Mutating a minibinder against a CarD family regulator

The target is a bacterial CarD family transcriptional regulator.

Target sequence: MKVEILGKRRNNLMFNTGDKVVYPLYGAGVIDAIEEHTVLGELQRYYIVRLLIGGMKVMVPVMPIKEQMKLRKIIEKDDMNRVMDVLENSQIPIIQDWKARYQTNLEKMKTGCIYKVAEVTKNLFCRNKEKGLSSAEKRLFETACSAITSEIAFVQDIGLEQANIMVSTILAQN

Starting binder: ELEEVAAKMKEKGLEEPYEKIKEAFEQYEDEIDGLLYILYDSAESPEGKQLVLEAFHLLRQEYERRRQ

Co-folded model of the target and the binder:
Amino acid sequence: MKVEILGKRRNNLMFNTGDKVVYPLYGAGVIDAIEEHTVLGELQRYYIVRLLIGGMKVMVPVMPIKEQMKLRKIIEKDDMNRVMDVLENSQIPIIQDWKARYQTNLEKMKTGCIYKVAEVTKNLFCRNKEKGLSSAEKRLFETACSAITSEIAFVQDIGLEQANIMVSTILAQN
Amino acid sequence: ELEEVAAKMKEKGLEEPYEKIKEAFEQYEDEIDGLLYILYDSAESPEGKQLVLEAFHLLRQEYERRRQ
Repeated sequence: MKVEILGKRRNNLMFNTGDKVVYPLYGAGVIDAIEEHTVLGELQRYYIVRLLIGGMKVMVPVMPIKEQMKLRKIIEKDDMNRVMDVLENSQIPIIQDWKARYQTNLEKMKTGCIYKVAEVTKNLFCRNKEKGLSSAEKRLFETACSAITSEIAFVQDIGLEQANIMVSTILAQN
Repeated sequence: ELEEVAAKMKEKGLEEPYEKIKEAFEQYEDEIDGLLYILYDSAESPEGKQLVLEAFHLLRQEYERRRQ
């Protein structure tokens, strides 16, 4: 049933079943299904996304491409070297105000951009080595690590444990 | 139309789900799509599932309009 519906109306779908995608803050997942429901007399479609870490599912309305927020495809394998470079070498100037620093990192995380998430990851890693992290910063660091690990796992076609080791190793290089 | 959906949800014993949806939009929670899945999946009847989808649709429109 869903396959027949998808075959008839594919010109406004940004993603398809089986696509690997990123949901900001929660990391990479897979589109398990695209469901169609009649809601208030109109056909509405939803991506059912299963997130790799934690197993959470999200039900994201299908929107026109310009309005399809929250989801993006995982990056290409060829772009992974740039991610690794950011994780190894990123040096972001320290914002002095604690509240502004936390909010800036949180906003970077909310973009879902892997390069911005990598910047936050490295920044917090280095700060933890030097001075330690507050409880809020530890949670943000764990969130950043989980998000980037899940995406790397999909991009490199490796397990989560191997991806976690890769990230931890490269963070420690500088 | 939102009032009609809210009344039907109350009649079907889904007042708490409705209030959770409304609160999530009022608080601009980052996990709204996860809440949608949970409430949709846990609604046991086709009518309940339909009402959850209708409530989310109407509230999403209302709160997105307020941001513009």

All structures here are computed, and every effect on binding is a prediction drawn from them, not a measurement.

The first design changes G to E at position 34, in the binder's third helix. Set against the reference, for now the starting binder, its predicted binding is weaker. The glycine only grazes the target's K57 and V58. Glutamate reaches out to touch target M56 and hydrogen bond with target Y26, but binder E31 loses its own hydrogen bond and packing with that tyrosine. The long, charged side chain seems to displace a neighbor rather than add to the grip.

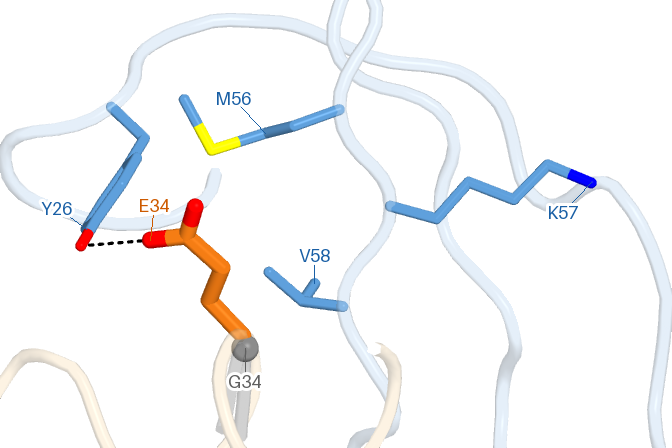
G to E at position 34 beside target Y26, M56, K57 and V58, with the old side chain gray, the new one orange and target residues blue. Dashes in these pictures mark polar contacts in a single prediction; a bond that most other predictions lack is treated as absent in the text.

Y to M at position 40, together with R to F at position 60, may make the binder much less potent, according to the prediction. In the reference, Y40 lies against the target's H37 and M59, and R60, in the fourth helix, against its P61. The mutant cannot be placed on the target with confidence, so there are no new contacts to read, and this design alone cannot say which mutation is responsible.

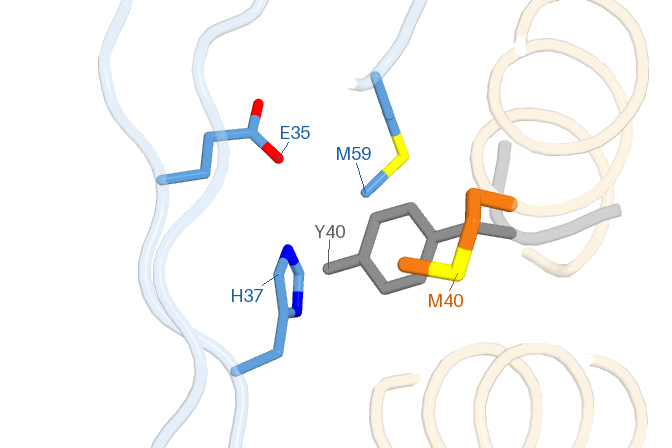
Y to M at position 40, with target E35, H37 and M59.

Per the model, G to I at position 34 with R to M at position 60 probably lowers affinity. Isoleucine settles against target Y26, M56 and V58, while residue 60 trades target P61 for I65. Binder H57 gains a hydrogen bond to target Y46, but the binder's E31, D33 and L36 lose packing with the target's Y26, V60 and Y46, respectively. A bulky residue at 34 may shift the helix, though the two mutations cannot be separated.

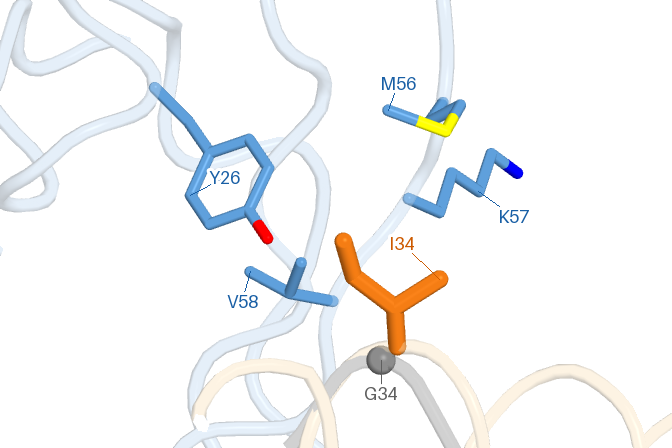
G to I at position 34, with target Y26, M56, K57 and V58.

Next is L to R at position 53, which falls far short of the reference in predicted binding. The leucine, on the fourth helix, nestles against H37, V39 and Y46 on the target's strands. With arginine, no reliable pose emerges. A long, charged side chain is probably hard to accommodate on this largely nonpolar patch.

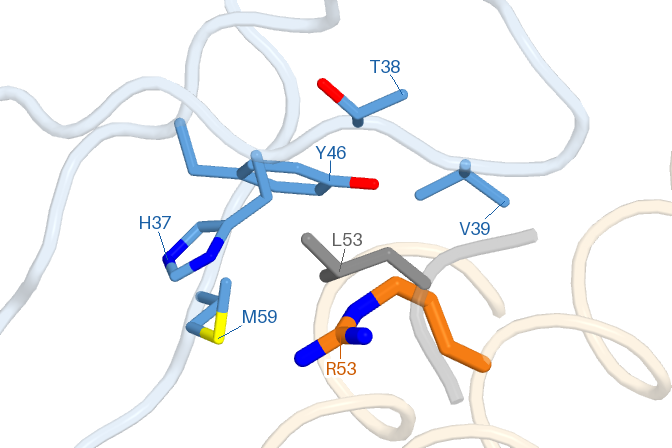
L to R at position 53, with target H37, T38, V39, Y46 and M59.

L to M at position 53 is predicted to impair binding. Methionine keeps the leucine's partners and also reaches target M59, as does binder Y37, while binder R60 comes away from target P61. Being hydrophobic is apparently not enough here: leucine's compact, branched shape may fit better than a flexible chain.

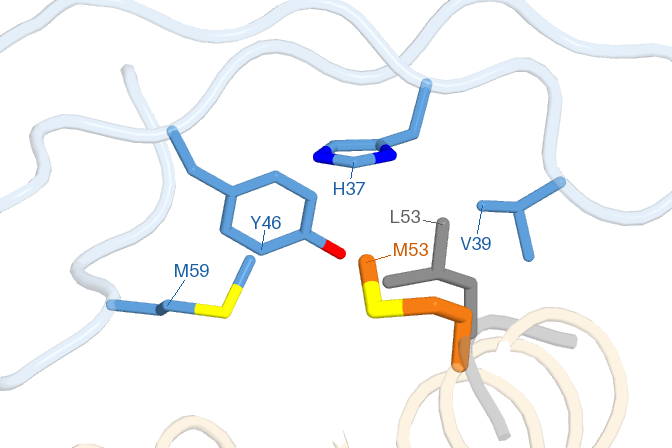
L to M at position 53, with target H37, V39, Y46 and M59.

The computed verdict on D to T at position 33 is sharply reduced binding. Like aspartate, threonine hydrogen bonds to target Y23, packs against Y23, M59 and V60, and keeps a backbone-to-backbone hydrogen bond with M59. Elsewhere, binder E31 loses its hydrogen bond to target Y26 and binder L36 leaves target Y46, while binder D30 gains a salt bridge to target K70. These shifts do not readily explain so large a drop. The missing negative charge may matter, or threonine's branched side chain may sit poorly in the helix.

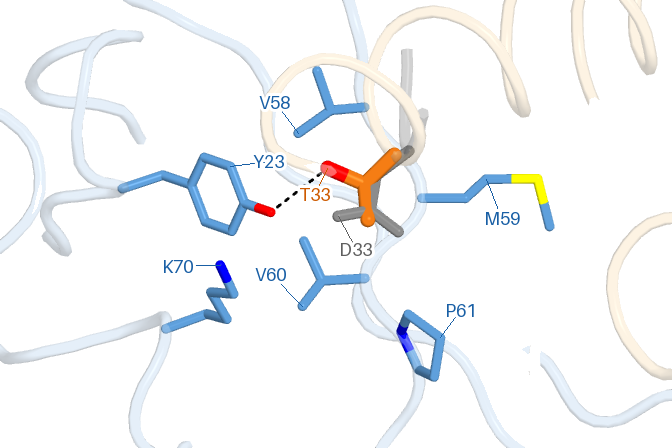
D to T at position 33, with target Y23, V58, M59, V60, P61 and K70.

When Y to M at position 40 is set against the reference on its own, predicted binding is about the same. Methionine gives up the contact with target H37 but holds on to M59, and binder E54 slips off target V39. The aromatic ring looks dispensable, which points to the mutation at 60, or the combination, as the trouble in the earlier pair.

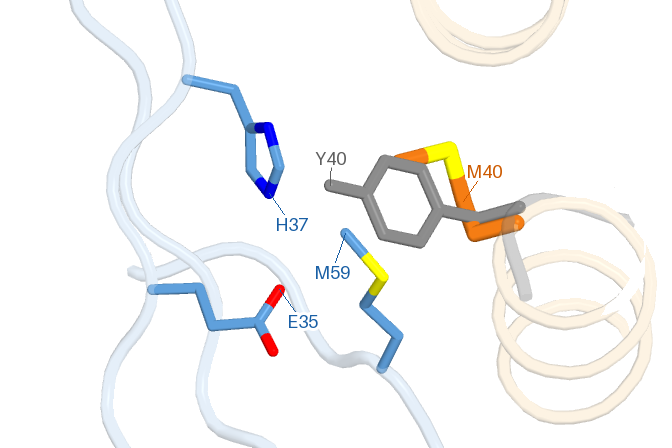
Y to M at position 40, with target E35, H37 and M59.

G to A at position 34, with Q to T at position 50, may leave the modelled binder about as potent as the reference. Alanine rests against target M56, and binder L53 picks up target M59. The shorter threonine loses glutamine's hydrogen bond to the backbone of target T38 and now only brushes that residue. Either both mutations matter little, or a gain offsets a loss.

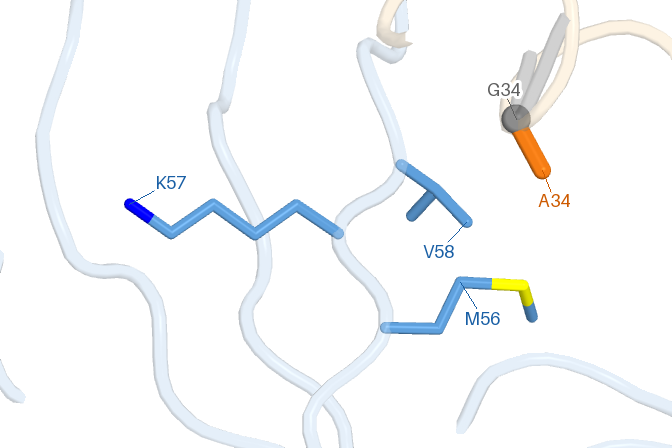
G to A at position 34, with target M56, K57 and V58.

Per the model, D to E at position 30 with L to S at position 53 probably lowers affinity a great deal. In the reference, D30 touches target L25 and forms a salt bridge with target K110. The mutant's position on the target is too uncertain to give contacts. Glutamate keeps the charge, whereas small, polar serine removes most of leucine's nonpolar surface. That makes position 53 the likelier cause, although neither mutation is tested alone.

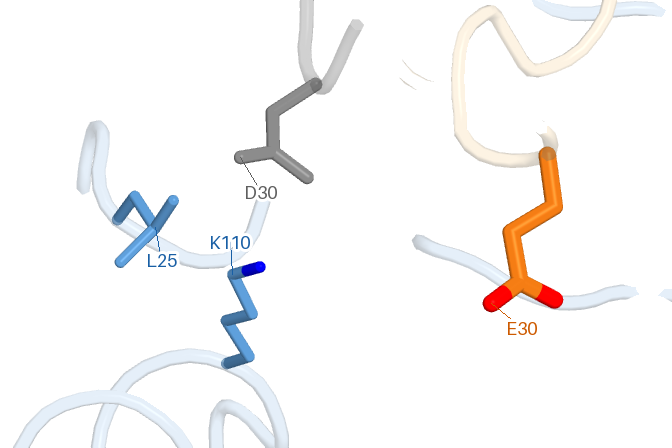
D to E at position 30, laid onto the reference's pose, with target L25 and K110.

The design carrying L to Y at position 36 greatly underperforms the reference in predicted binding. Leucine packs against the target's Y46 and M59, but tyrosine finds no lasting contact. Binder Y37 and L53 take up contact with target M59, while the binder's E54 and R60 lose their hold on the target's V39 and P61, and its E31 no longer hydrogen bonds to target Y26. The rigid ring is probably too large for the space leucine fills.

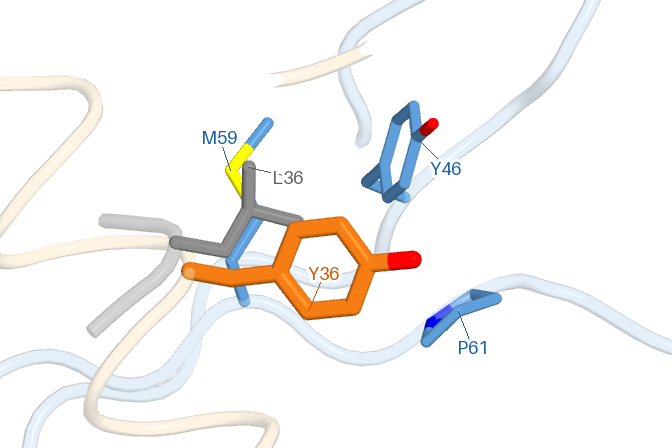
L to Y at position 36, with target Y46, M59 and P61.

G to N at position 34 probably makes no difference to predicted binding. Asparagine touches target M56 and hydrogen bonds to the backbone of target K57. Binder Y40 also gains a hydrogen bond to target E35, while binder E54 loses target V39. The site seems to accept a modest polar side chain, but the extra hydrogen bonds bring no evident benefit, perhaps because they only replace bonds to water.

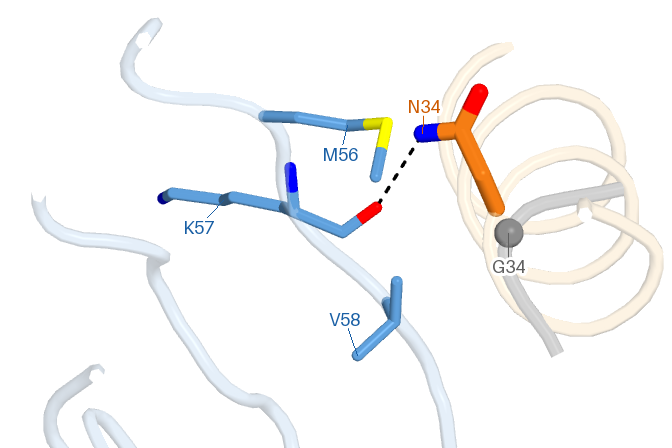
G to N at position 34, with target M56, K57 and V58.

The computed verdict on E to P at position 29 is improved binding, and this design becomes the reference. Neither residue makes steady contact with the target, and binder E31 even loses its hydrogen bond and packing with target Y26, so the contacts do not explain the gain. Proline restricts the backbone, and it may help hold this part of the third helix in shape, just ahead of binder D30 and D33.

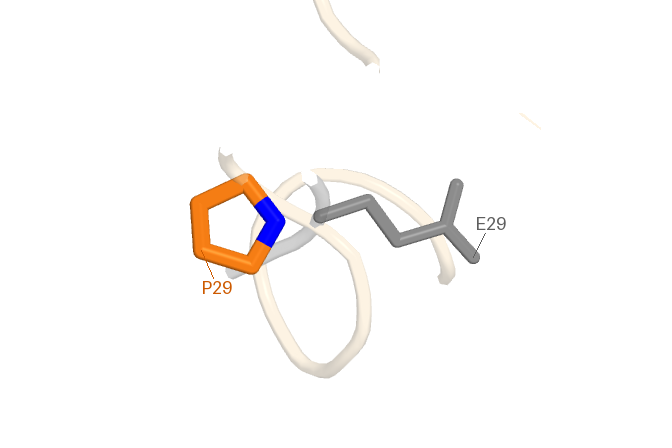
E to P at position 29, with no target residue near enough to draw.

Set against this new reference, G to A at position 34 with V to I at position 52 shows stronger predicted binding, and both mutations are carried forward. Alanine, like the glycine, only skims target M56, K57 and V58, and now brushes Y26 too. Residue 52 has no steady target contact before or after. Alanine favors a helix more than glycine does, and isoleucine may fill out the binder's own packing, but neither can be credited alone.

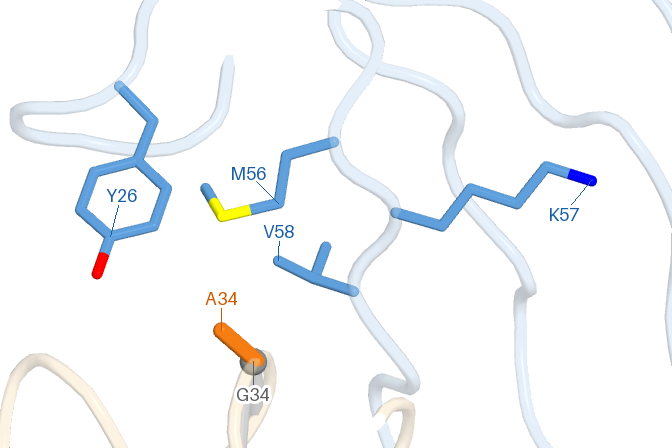
G to A at position 34, with target Y26, M56, K57 and V58.

R to F at position 60, now on its own, may make the binder less potent in the prediction. Arginine lies against target P61, despite sitting near the like charge of target K70. Phenylalanine removes that possible repulsion but makes no steady contact, and new hydrogen bonds from binder Y40 to target E35 and H37 do not compensate. Every design that replaces R60 loses ground, which suggests its long, flexible, polar side chain suits this spot.

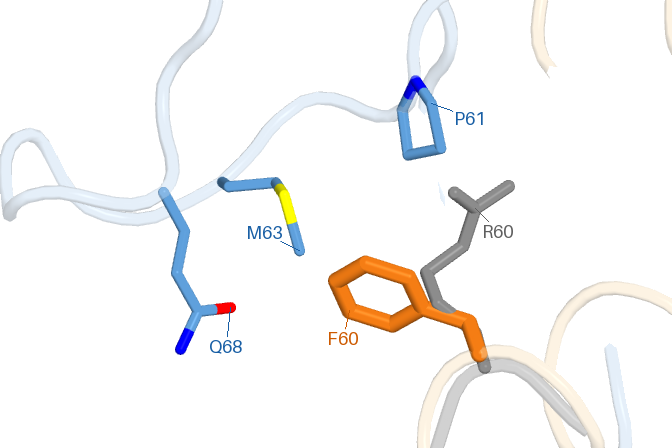
R to F at position 60, with target P61, M63 and Q68.

Per the model, E to I at position 64 probably does not alter affinity. This position, farther along the fourth helix, has no lasting target contact with either side chain, so the added hydrophobic surface appears to go unused.

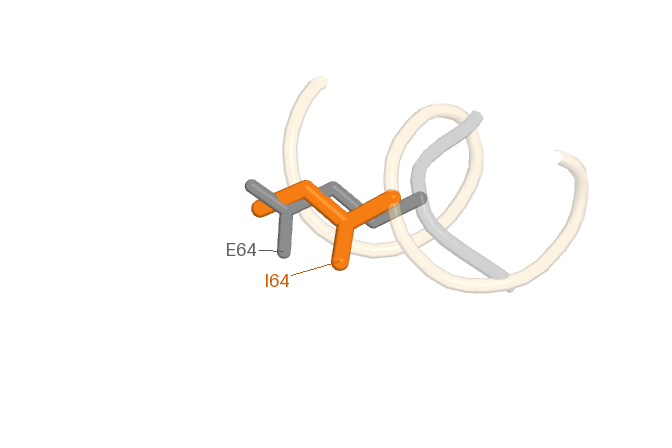
E to I at position 64, with no target residue near enough to draw.

The design carrying E to Q at position 1 and L to F at position 59 matches the reference in predicted binding. The binder's first residue only brushes target L40, charged or not, and its residue 59 has no steady target contact in either form. Both appear peripheral, and the reference stands.

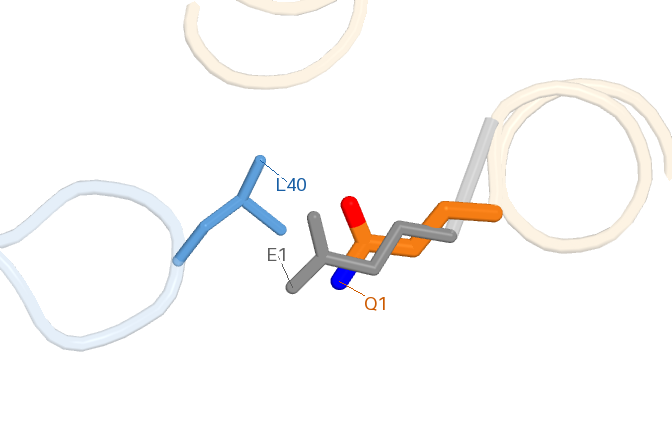
E to Q at position 1, with target L40.

The best design overall carries E to P at position 29, G to A at position 34 and V to I at position 52. It is predicted to bind better than the starting binder, with a confidently modelled interface.

Final binder: ELEEVAAKMKEKGLEEPYEKIKEAFEQYPDEIDALLYILYDSAESPEGKQLILEAFHLLRQEYERRRQ

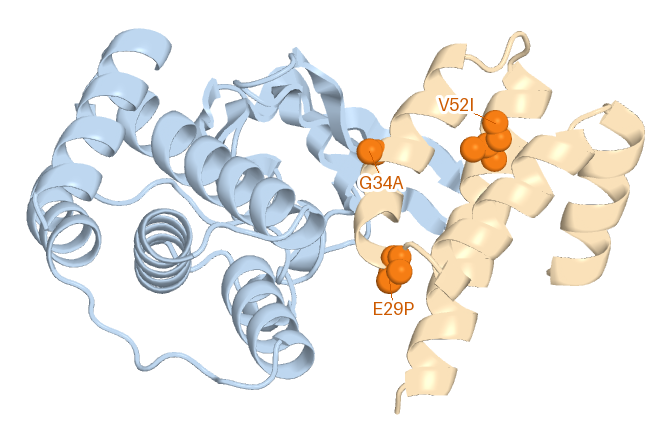
The final complex, with the target pale blue, the binder pale orange and the side chains that differ from the start as orange spheres.

The predictions favor a binder that lays its third and fourth helices across the target's strands, with leucine at 36 against target Y46 and M59, and leucine at 53 against target H37, V39 and Y46. They favor aspartate at 33, which hydrogen bonds to target Y23 and the M59 backbone and, in the final design, forms a salt bridge with target K70. Arginine is preferred at 60, beside target P61. Binder D30 pairs with target K110, Y37 covers target I48, K57 and V58, and E54, H57 and L58 line target V39 and L40, though none of these is tested alone.

Position 40 accepts tyrosine or methionine, and position 34 appears to suit something small. The predictions argue against glutamate and possibly isoleucine at 34, threonine at 33, tyrosine at 36, phenylalanine at 60 and any of the replacements tried at 53. Added contacts are a poor guide here: the predicted gains come from proline at 29 and from alanine at 34 paired with isoleucine at 52, residues that touch the target lightly or not at all and may work by steadying the binder itself.